# Designing a minibinder against a DUF1492 domain-containing protein

The target was a DUF1492 domain-containing protein from Oscillospiraceae.

Target sequence: MNEEKHYDVEAVKQRLIDLRDLRREIENQSERLERLETKLVGVGAQALTDMPKSPSPSNDRISDLMQQKFDLEEDIRATLEHRRRERMFFEKIIRRLKHSDERAVIRSRYLDGASWGDVVDLLYGDEEDLLEREDMYRKRVFKLHGRALLSMAQYIEDNGLMWNPDDYDETE

Starting binder sequence: GVSLAVLIRAFRLYEAPIDGSYALLRRKRRALQEAVDSGAPPERVREAREAFVRVARGIRSIDGEKTYAEFLALAEEEERRQ

Predicted complex (target, then binder):
């Protein structure tokens, strides 16, 4: 059947990009937490040499750093949970793609965070002419990518799934 | 519930093997490129290509869904040991 359909391929792509970006964000936040925890150990050791019966700059710093730590921990928890839900949502959709090359492109690019060069190498590494014809294989990857995004958008629309991450339905 | 330390550990346990696999893929790709560019003997080029292909095939076989759930369980078990 041929009908005019408005599959929002760009919305699917943007959500996948956002999912990929959450990976980097979690690592950055985790590194910041580690540095903040190191500061707290250092400031805590200094505070043990101070007389605890009076207010001191070290105690004010500990309280300030603890508040920063709690805020960062809450942010990390929210980001981890958001990424987990988005991954579960997309894993289900990716499994519905019939073509294994399409699944590999989407999974490697957006779940693994692979570069386009990595994706080409992944799909076409067993081709003896890969190094000579890399541009040809890159074009094939982009075609597979476009077809995969369209298929995913069609599946989402046809099954009434949530488009907006804020409306993402959690498994009950 | 689940502590933040467990959640971060599960994330890292899941991501680190994947990141390592792609780093290895890039190293094997570079070794193959260098063998070709330097005019290495055909058997050395074949060996470099086989190593590169082996890594690429390994990455394509990864099942991310199963691995994530298993790493969360492992991280929870590690926390209990402490």

All structures and binding effects described here were predicted by computer rather than measured.

## Beside the target's Arg23 and Asp126

The first variant combined E15W in binder helix 1 with A56K in helix 2, and it outperformed the starting design in silico. Glu15 had formed salt bridges with target Arg23 and Arg83. Trp15 instead lay against both arginines and reached target Asp112; a broad aromatic ring can suit the flat, charged end of an arginine. Ala56 had only grazed the target, whereas Lys56 rested against target Leu122 and Gly125, hydrogen-bonded to the Leu122 backbone and paired with Asp126. Either substitution could have contributed. Both were carried forward into the reference, the best design so far, on which each new variant was built and judged.

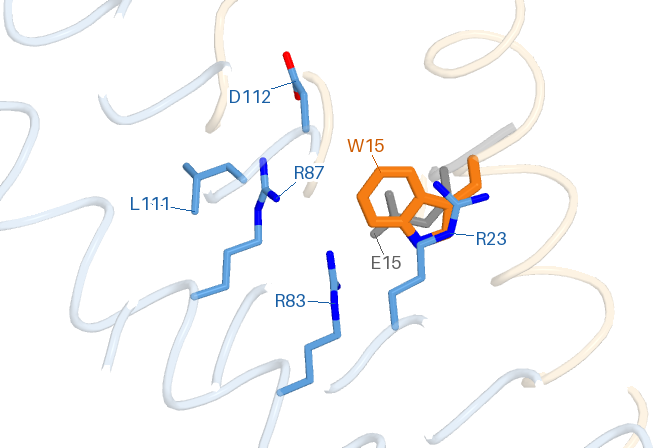
E15W beside target Arg23, Arg83 and Asp112, with the old side chain in gray, the new one in orange and target residues in blue. Here and below, any dashes link polar atoms that lie close in one sampled model; the discussion ignores those that don't recur across predictions.

Reversing one substitution with W15E, together with K66E in helix 3, was predicted to be neutral. Glu15 recovered its salt bridges with target Arg23 and Arg83, while position 66 made no lasting contact with either side chain. Binder Leu32 and Val36 also lost touch with target Leu131. Charge pairing and aromatic packing may be comparable options at position 15, so the earlier gain could not be assigned to tryptophan alone. The reference kept Trp15 and Lys66.

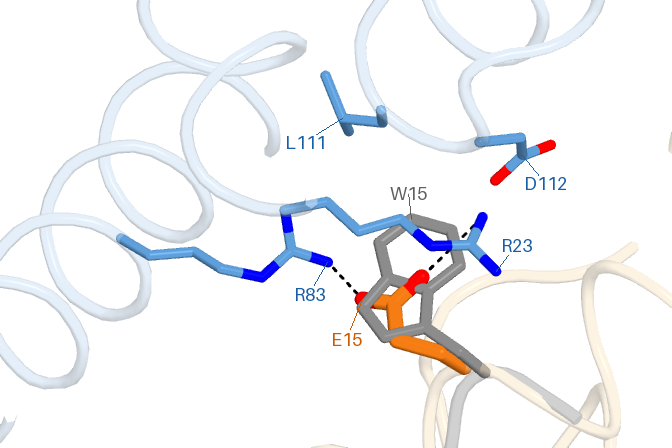
W15E near target Arg23, Arg83 and Asp112.

## Helix 3, helix 1 and the N-terminal loop

G64P, in helix 3, left predicted binding about the same. Gly64 had skimmed target Glu91 and Arg107, and the proline ring settled against both, while binder Arg60 lost contact with target Ala104. Nonpolar surface may offer little beside these charged side chains. Gly64 was retained.

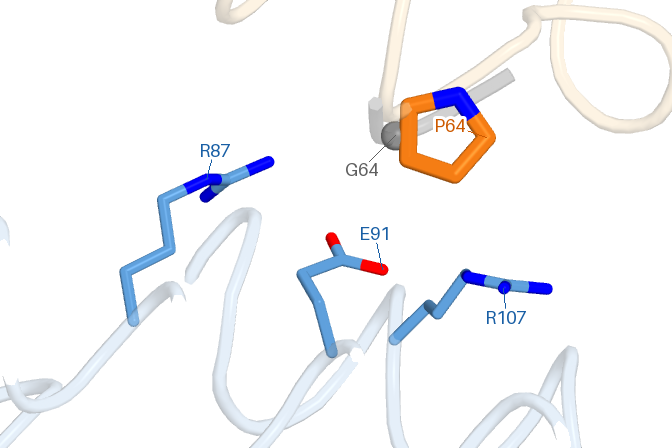
G64P near target Arg87, Glu91 and Arg107.

With P17F in helix 1, the binder was predicted to bind more tightly. The contacts did not explain this: neither residue consistently touched the target, and binder Ile8 lost contact with target Ser30, as did Arg60 with target Ser100 and Ala104. One possible reason lies within the binder. Proline lacks the backbone NH needed for helical hydrogen bonding, so replacing it may have steadied the helix that carried much of the interface. Phe17 joined Trp15 and Lys56 in the reference.

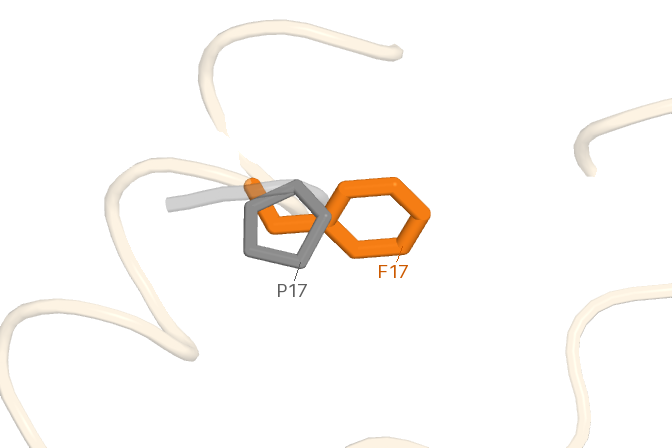
P17F, with no target residue close enough to be drawn.

The L32F variant, altered farther along helix 1, came out level with this new reference. Both side chains leaned on target Leu131, and binder Arg49 moved its backbone-directed hydrogen bond from target Glu128 to Asp126. Leucine apparently already supplied enough hydrophobic surface here, and it stayed.

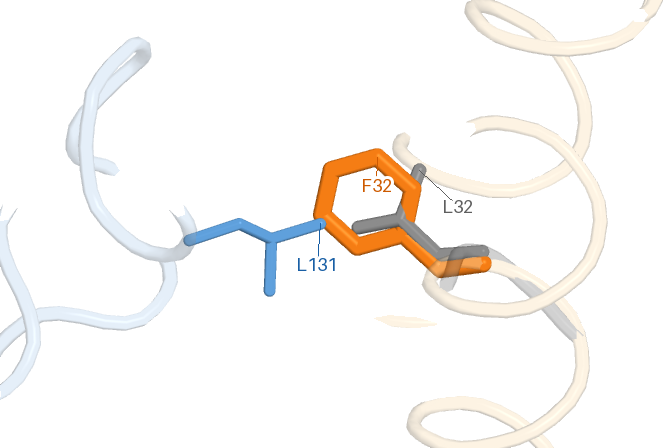
L32F beside target Leu131.

S3N, in the binder's N-terminal loop, was predicted to be neutral. Ser3 had only brushed target Arg77, and Asn3 made no persistent contact. With little interaction to lose, the exchange of small polar residues seemed unimportant and was not adopted.

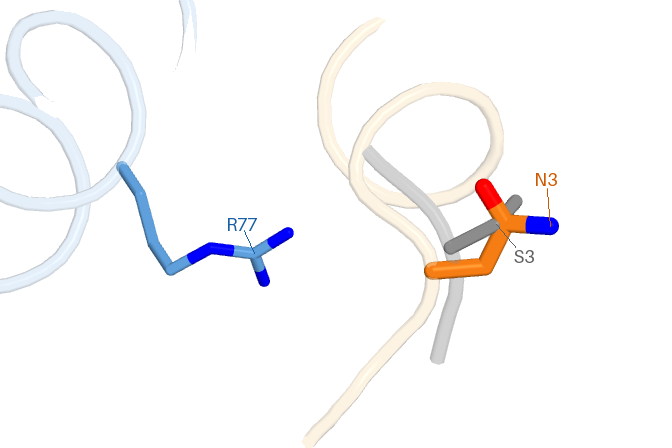
S3N near target Arg77.

## Facing the target's Asp112, Asp118 and Asp121

Pairing Y22Q in helix 1 with E65D in helix 3 made little difference in silico. Tyr22 had hydrogen-bonded to target Asp112 and covered Ala114, Asp118 and Leu122. Gln22 kept only the Ala114 contact and a hydrogen bond to the Asp112 backbone. Asp65 preserved the salt bridge to target Arg95 and added one to Arg87, but sat near the like-charged Glu91. Gains and losses may have balanced, and neither substitution was kept.

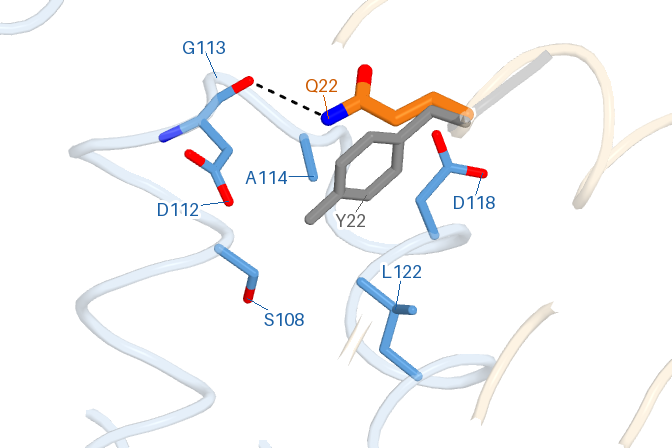
Y22Q among target Asp112, Ala114, Asp118 and Leu122.

R29K, in helix 1, was predicted to bind about as well as the reference. Lysine reproduced arginine's salt bridges to target Asp121 and Glu134, suggesting that either long, positive side chain suited this acidic spot. Arg29 remained.

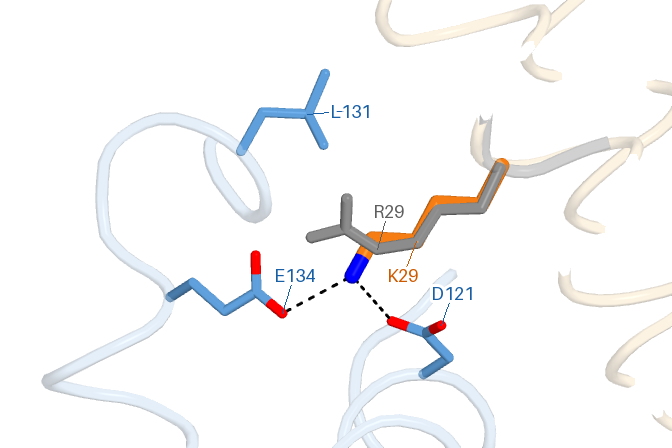
R29K near target Asp121, Leu131 and Glu134.

A variant with L25I in helix 1 and R57K in helix 2 came out neither ahead nor behind in the prediction. Position 25 shifted its contact from target Leu122 to Asp121, and Lys57 did not maintain the salt bridge from Arg57 to target Asp126. That bridge looked dispensable, perhaps because binder Lys56 already paired with the same aspartate. The reference was unchanged.

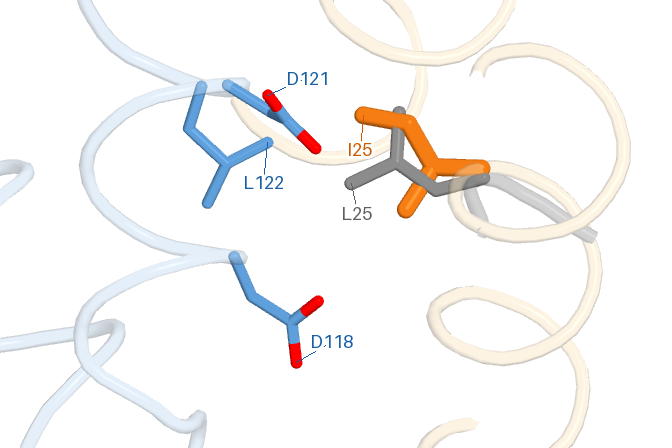
L25I near target Asp118, Asp121 and Leu122.

W15F and Y22L, both in helix 1, were together predicted to be neutral. Phe15 touched the same target residues as tryptophan: Arg23, Arg83 and Asp112. Leu22 still met target Ala114 and Asp118 but gave up Leu122 and the hydrogen bond to Asp112. Binder Tyr14 gained a hydrogen bond to that aspartate, possibly compensating. The smaller side chains seemed adequate but were not carried forward.

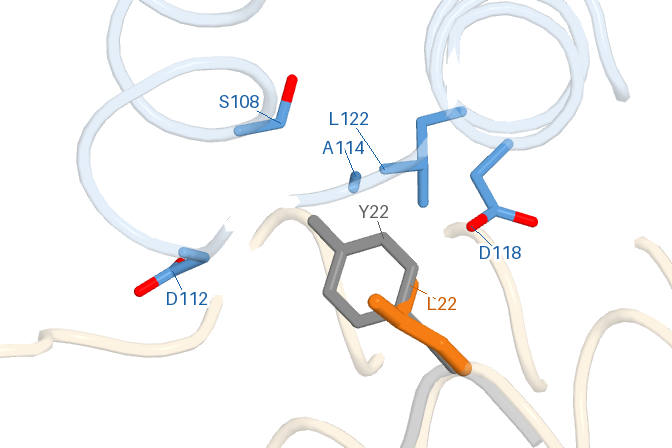
Y22L near target Asp112, Ala114, Asp118 and Leu122.

## Along the flanks of helices 1 and 2

L4H in helix 1, with R49N in helix 2, performed much like the reference in silico. Leu4 had nestled against target Glu73, Ile76 and Arg77. His4 lost Ile76 but hydrogen-bonded to Glu74, Arg77 and the Glu73 backbone. The short Asn49 gave up arginine's hold on target Glu128, and binder Arg29 traded its salt bridges for a hydrogen bond to the backbone of target Gly125. The new polar contacts may have offset the losses. Neither substitution was retained.

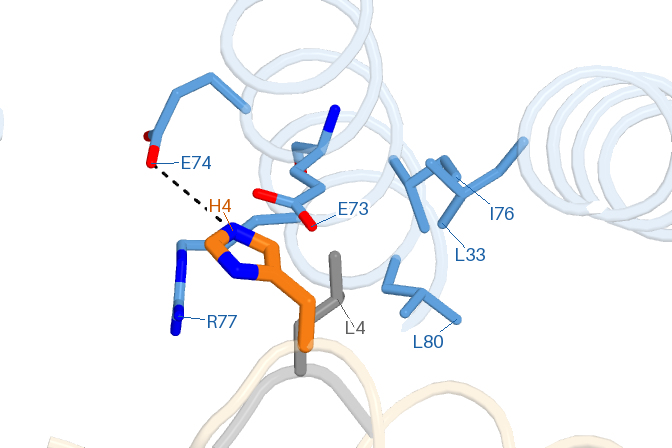
L4H beside target Glu73, Glu74, Ile76 and Arg77.

The combination of R26G in helix 1 and R60W in helix 2 had no clear effect on predicted binding. Glycine removed the salt bridge to target Asp118. Trp60 gave up arginine's bridge to target Asp101 but spread over Ala104, Leu122 and Leu123, a nonpolar patch suited to a large ring. That packing might have compensated, or the bridges might have contributed little. Both arginines stayed.

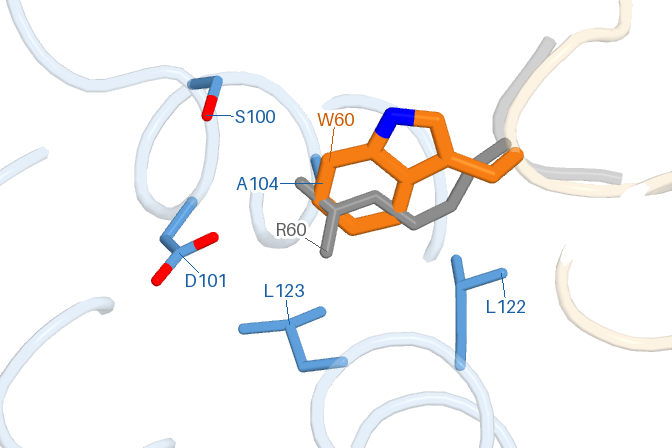
R60W near target Asp101, Ala104, Leu122 and Leu123.

I8K in helix 1 and R49E in helix 2 were jointly predicted to be neutral. Lys8 lost isoleucine's hydrophobic contact with target Ile76 and only grazed Ser30 and Leu33. Glu49 let go of target Glu128 and placed a negative charge near Asp126, while binder Arg29 again exchanged its salt bridges for contact with target Gly125. The contacts did not explain why these changes cost so little. The variant was set aside.

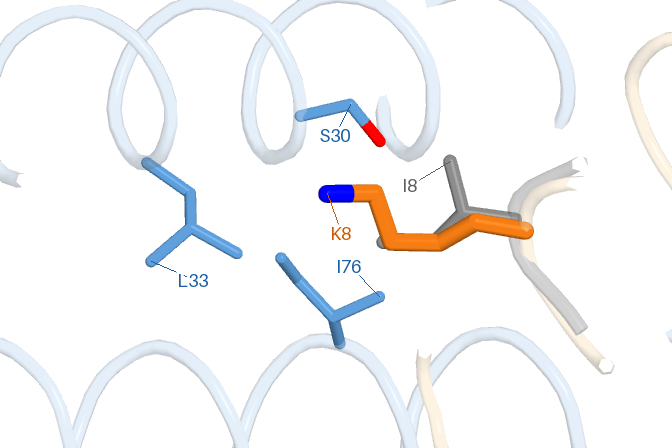
I8K near target Ser30, Leu33 and Ile76.

With L4R and R26I, both in helix 1, predicted binding again stayed about level. Arg4 gained a salt bridge to target Glu74 but lost the Ile76 contact and approached the like-charged Arg77, whose hydrogen bond with the backbone of binder Val2 disappeared. Ile26 scarcely reached target Asp118. As with glycine at position 26, this suggested that the salt bridge there was not essential. Leu4 and Arg26 were kept.

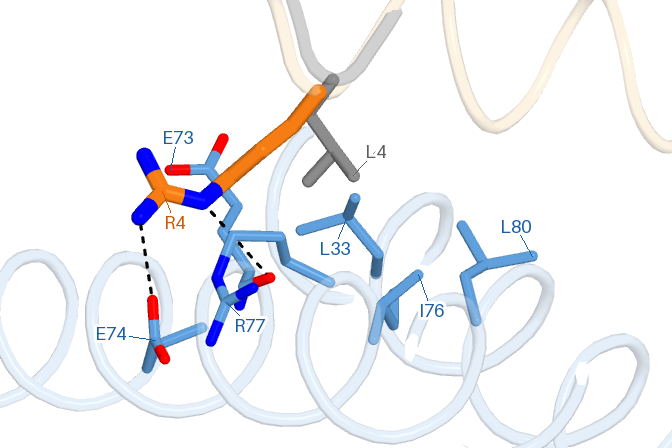
L4R beside target Glu73, Glu74, Ile76 and Arg77.

## Helix 2 against the target's Leu122 and adjoining loop

K56I with R60W neither outperformed nor underperformed the reference in silico. Ile56 still touched target Leu122 and Gly125, but lysine's hydrogen bond and salt bridge were gone, as was the bridge from binder Arg57 to target Asp126. Trp60 lost the pairing with target Asp101, lay against Ala104 and hydrogen-bonded to the Leu122 backbone, possibly standing in for lysine there. Neither substitution was adopted.

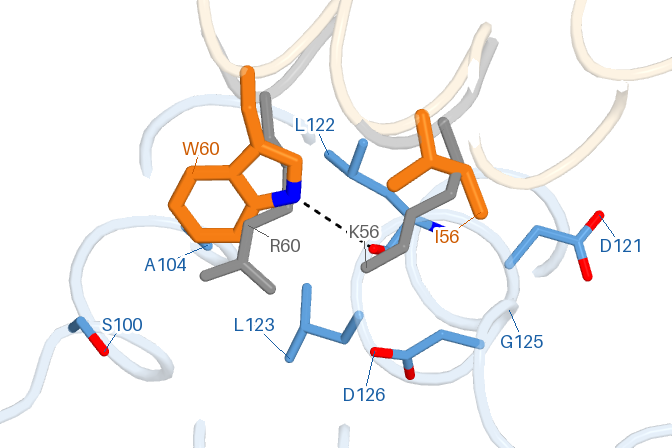
K56I and R60W around target Ala104, Leu122, Gly125 and Asp126.

V53Q with K56T was predicted to bind about as tightly as the reference. Gln53 kept valine's contact with target Asp126 and added a hydrogen bond to the Gly125 backbone, while the short Thr56 retained only target Leu122. Lysine, isoleucine and threonine all reached that leucine, hinting that this contact mattered more than charge, although accompanying substitutions could have masked a loss. The reference stood.

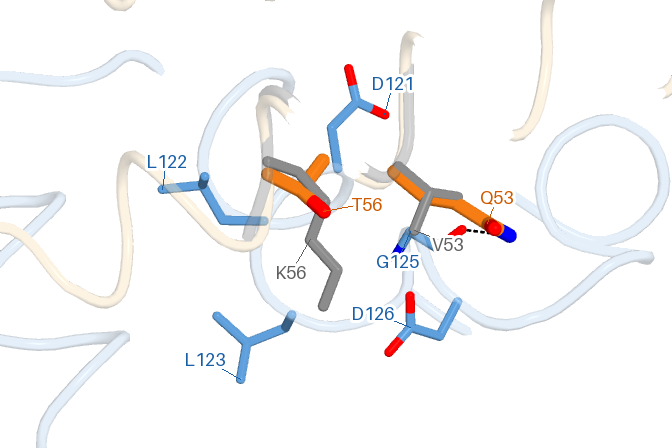
K56T and V53Q near target Leu122, Gly125 and Asp126.

## What the target wants from a binder

The best design overall carried E15W, P17F and A56K. It was predicted to bind far better than the starting design, with a confidently modelled interface.

Final binder sequence: GVSLAVLIRAFRLYWAFIDGSYALLRRKRRALQEAVDSGAPPERVREAREAFVRVKRGIRSIDGEKTYAEFLALAEEEERRQ

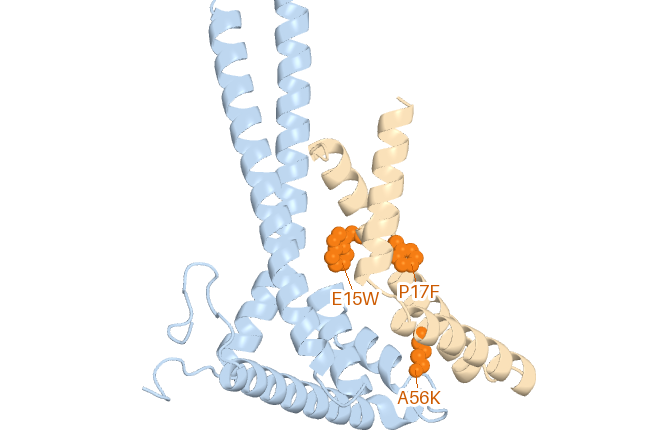
The final complex, with the target in pale blue, the binder in pale orange and side chains that differ from the start as orange spheres.

The predictions favored a long helix 1 with phenylalanine rather than proline at position 17, the only substitution that came out ahead on its own. Along this helix, binder Leu4, Leu7, Ile8 and Phe11 covered the target surface around Ile26, Ile76 and Leu80, while Leu32 and Val36 met target Leu131. Hydrophobic side chains suited these patches, although positions 4 and 8 tolerated polar ones and positions 7, 11 and 36 were never varied. Binder position 15 accepted an aromatic ring or glutamate against target Arg23 and Arg83.

On helix 2, the predictions were consistent with a side chain at position 56 large enough to rest on target Leu122, a residue also contacted by binder Tyr22, Leu25, Ile59 and Arg60. Positive side chains at binder positions 26, 29, 56, 57 and 60 complemented the target's acidic residues, but their salt bridges appeared replaceable.

No variant was predicted to bind clearly worse, so the evidence on what to avoid was limited. The predictions argued most directly against proline at position 17, and gave no reason to add bulk at position 32 or to put like charges near target Arg77, Glu91 or Asp126.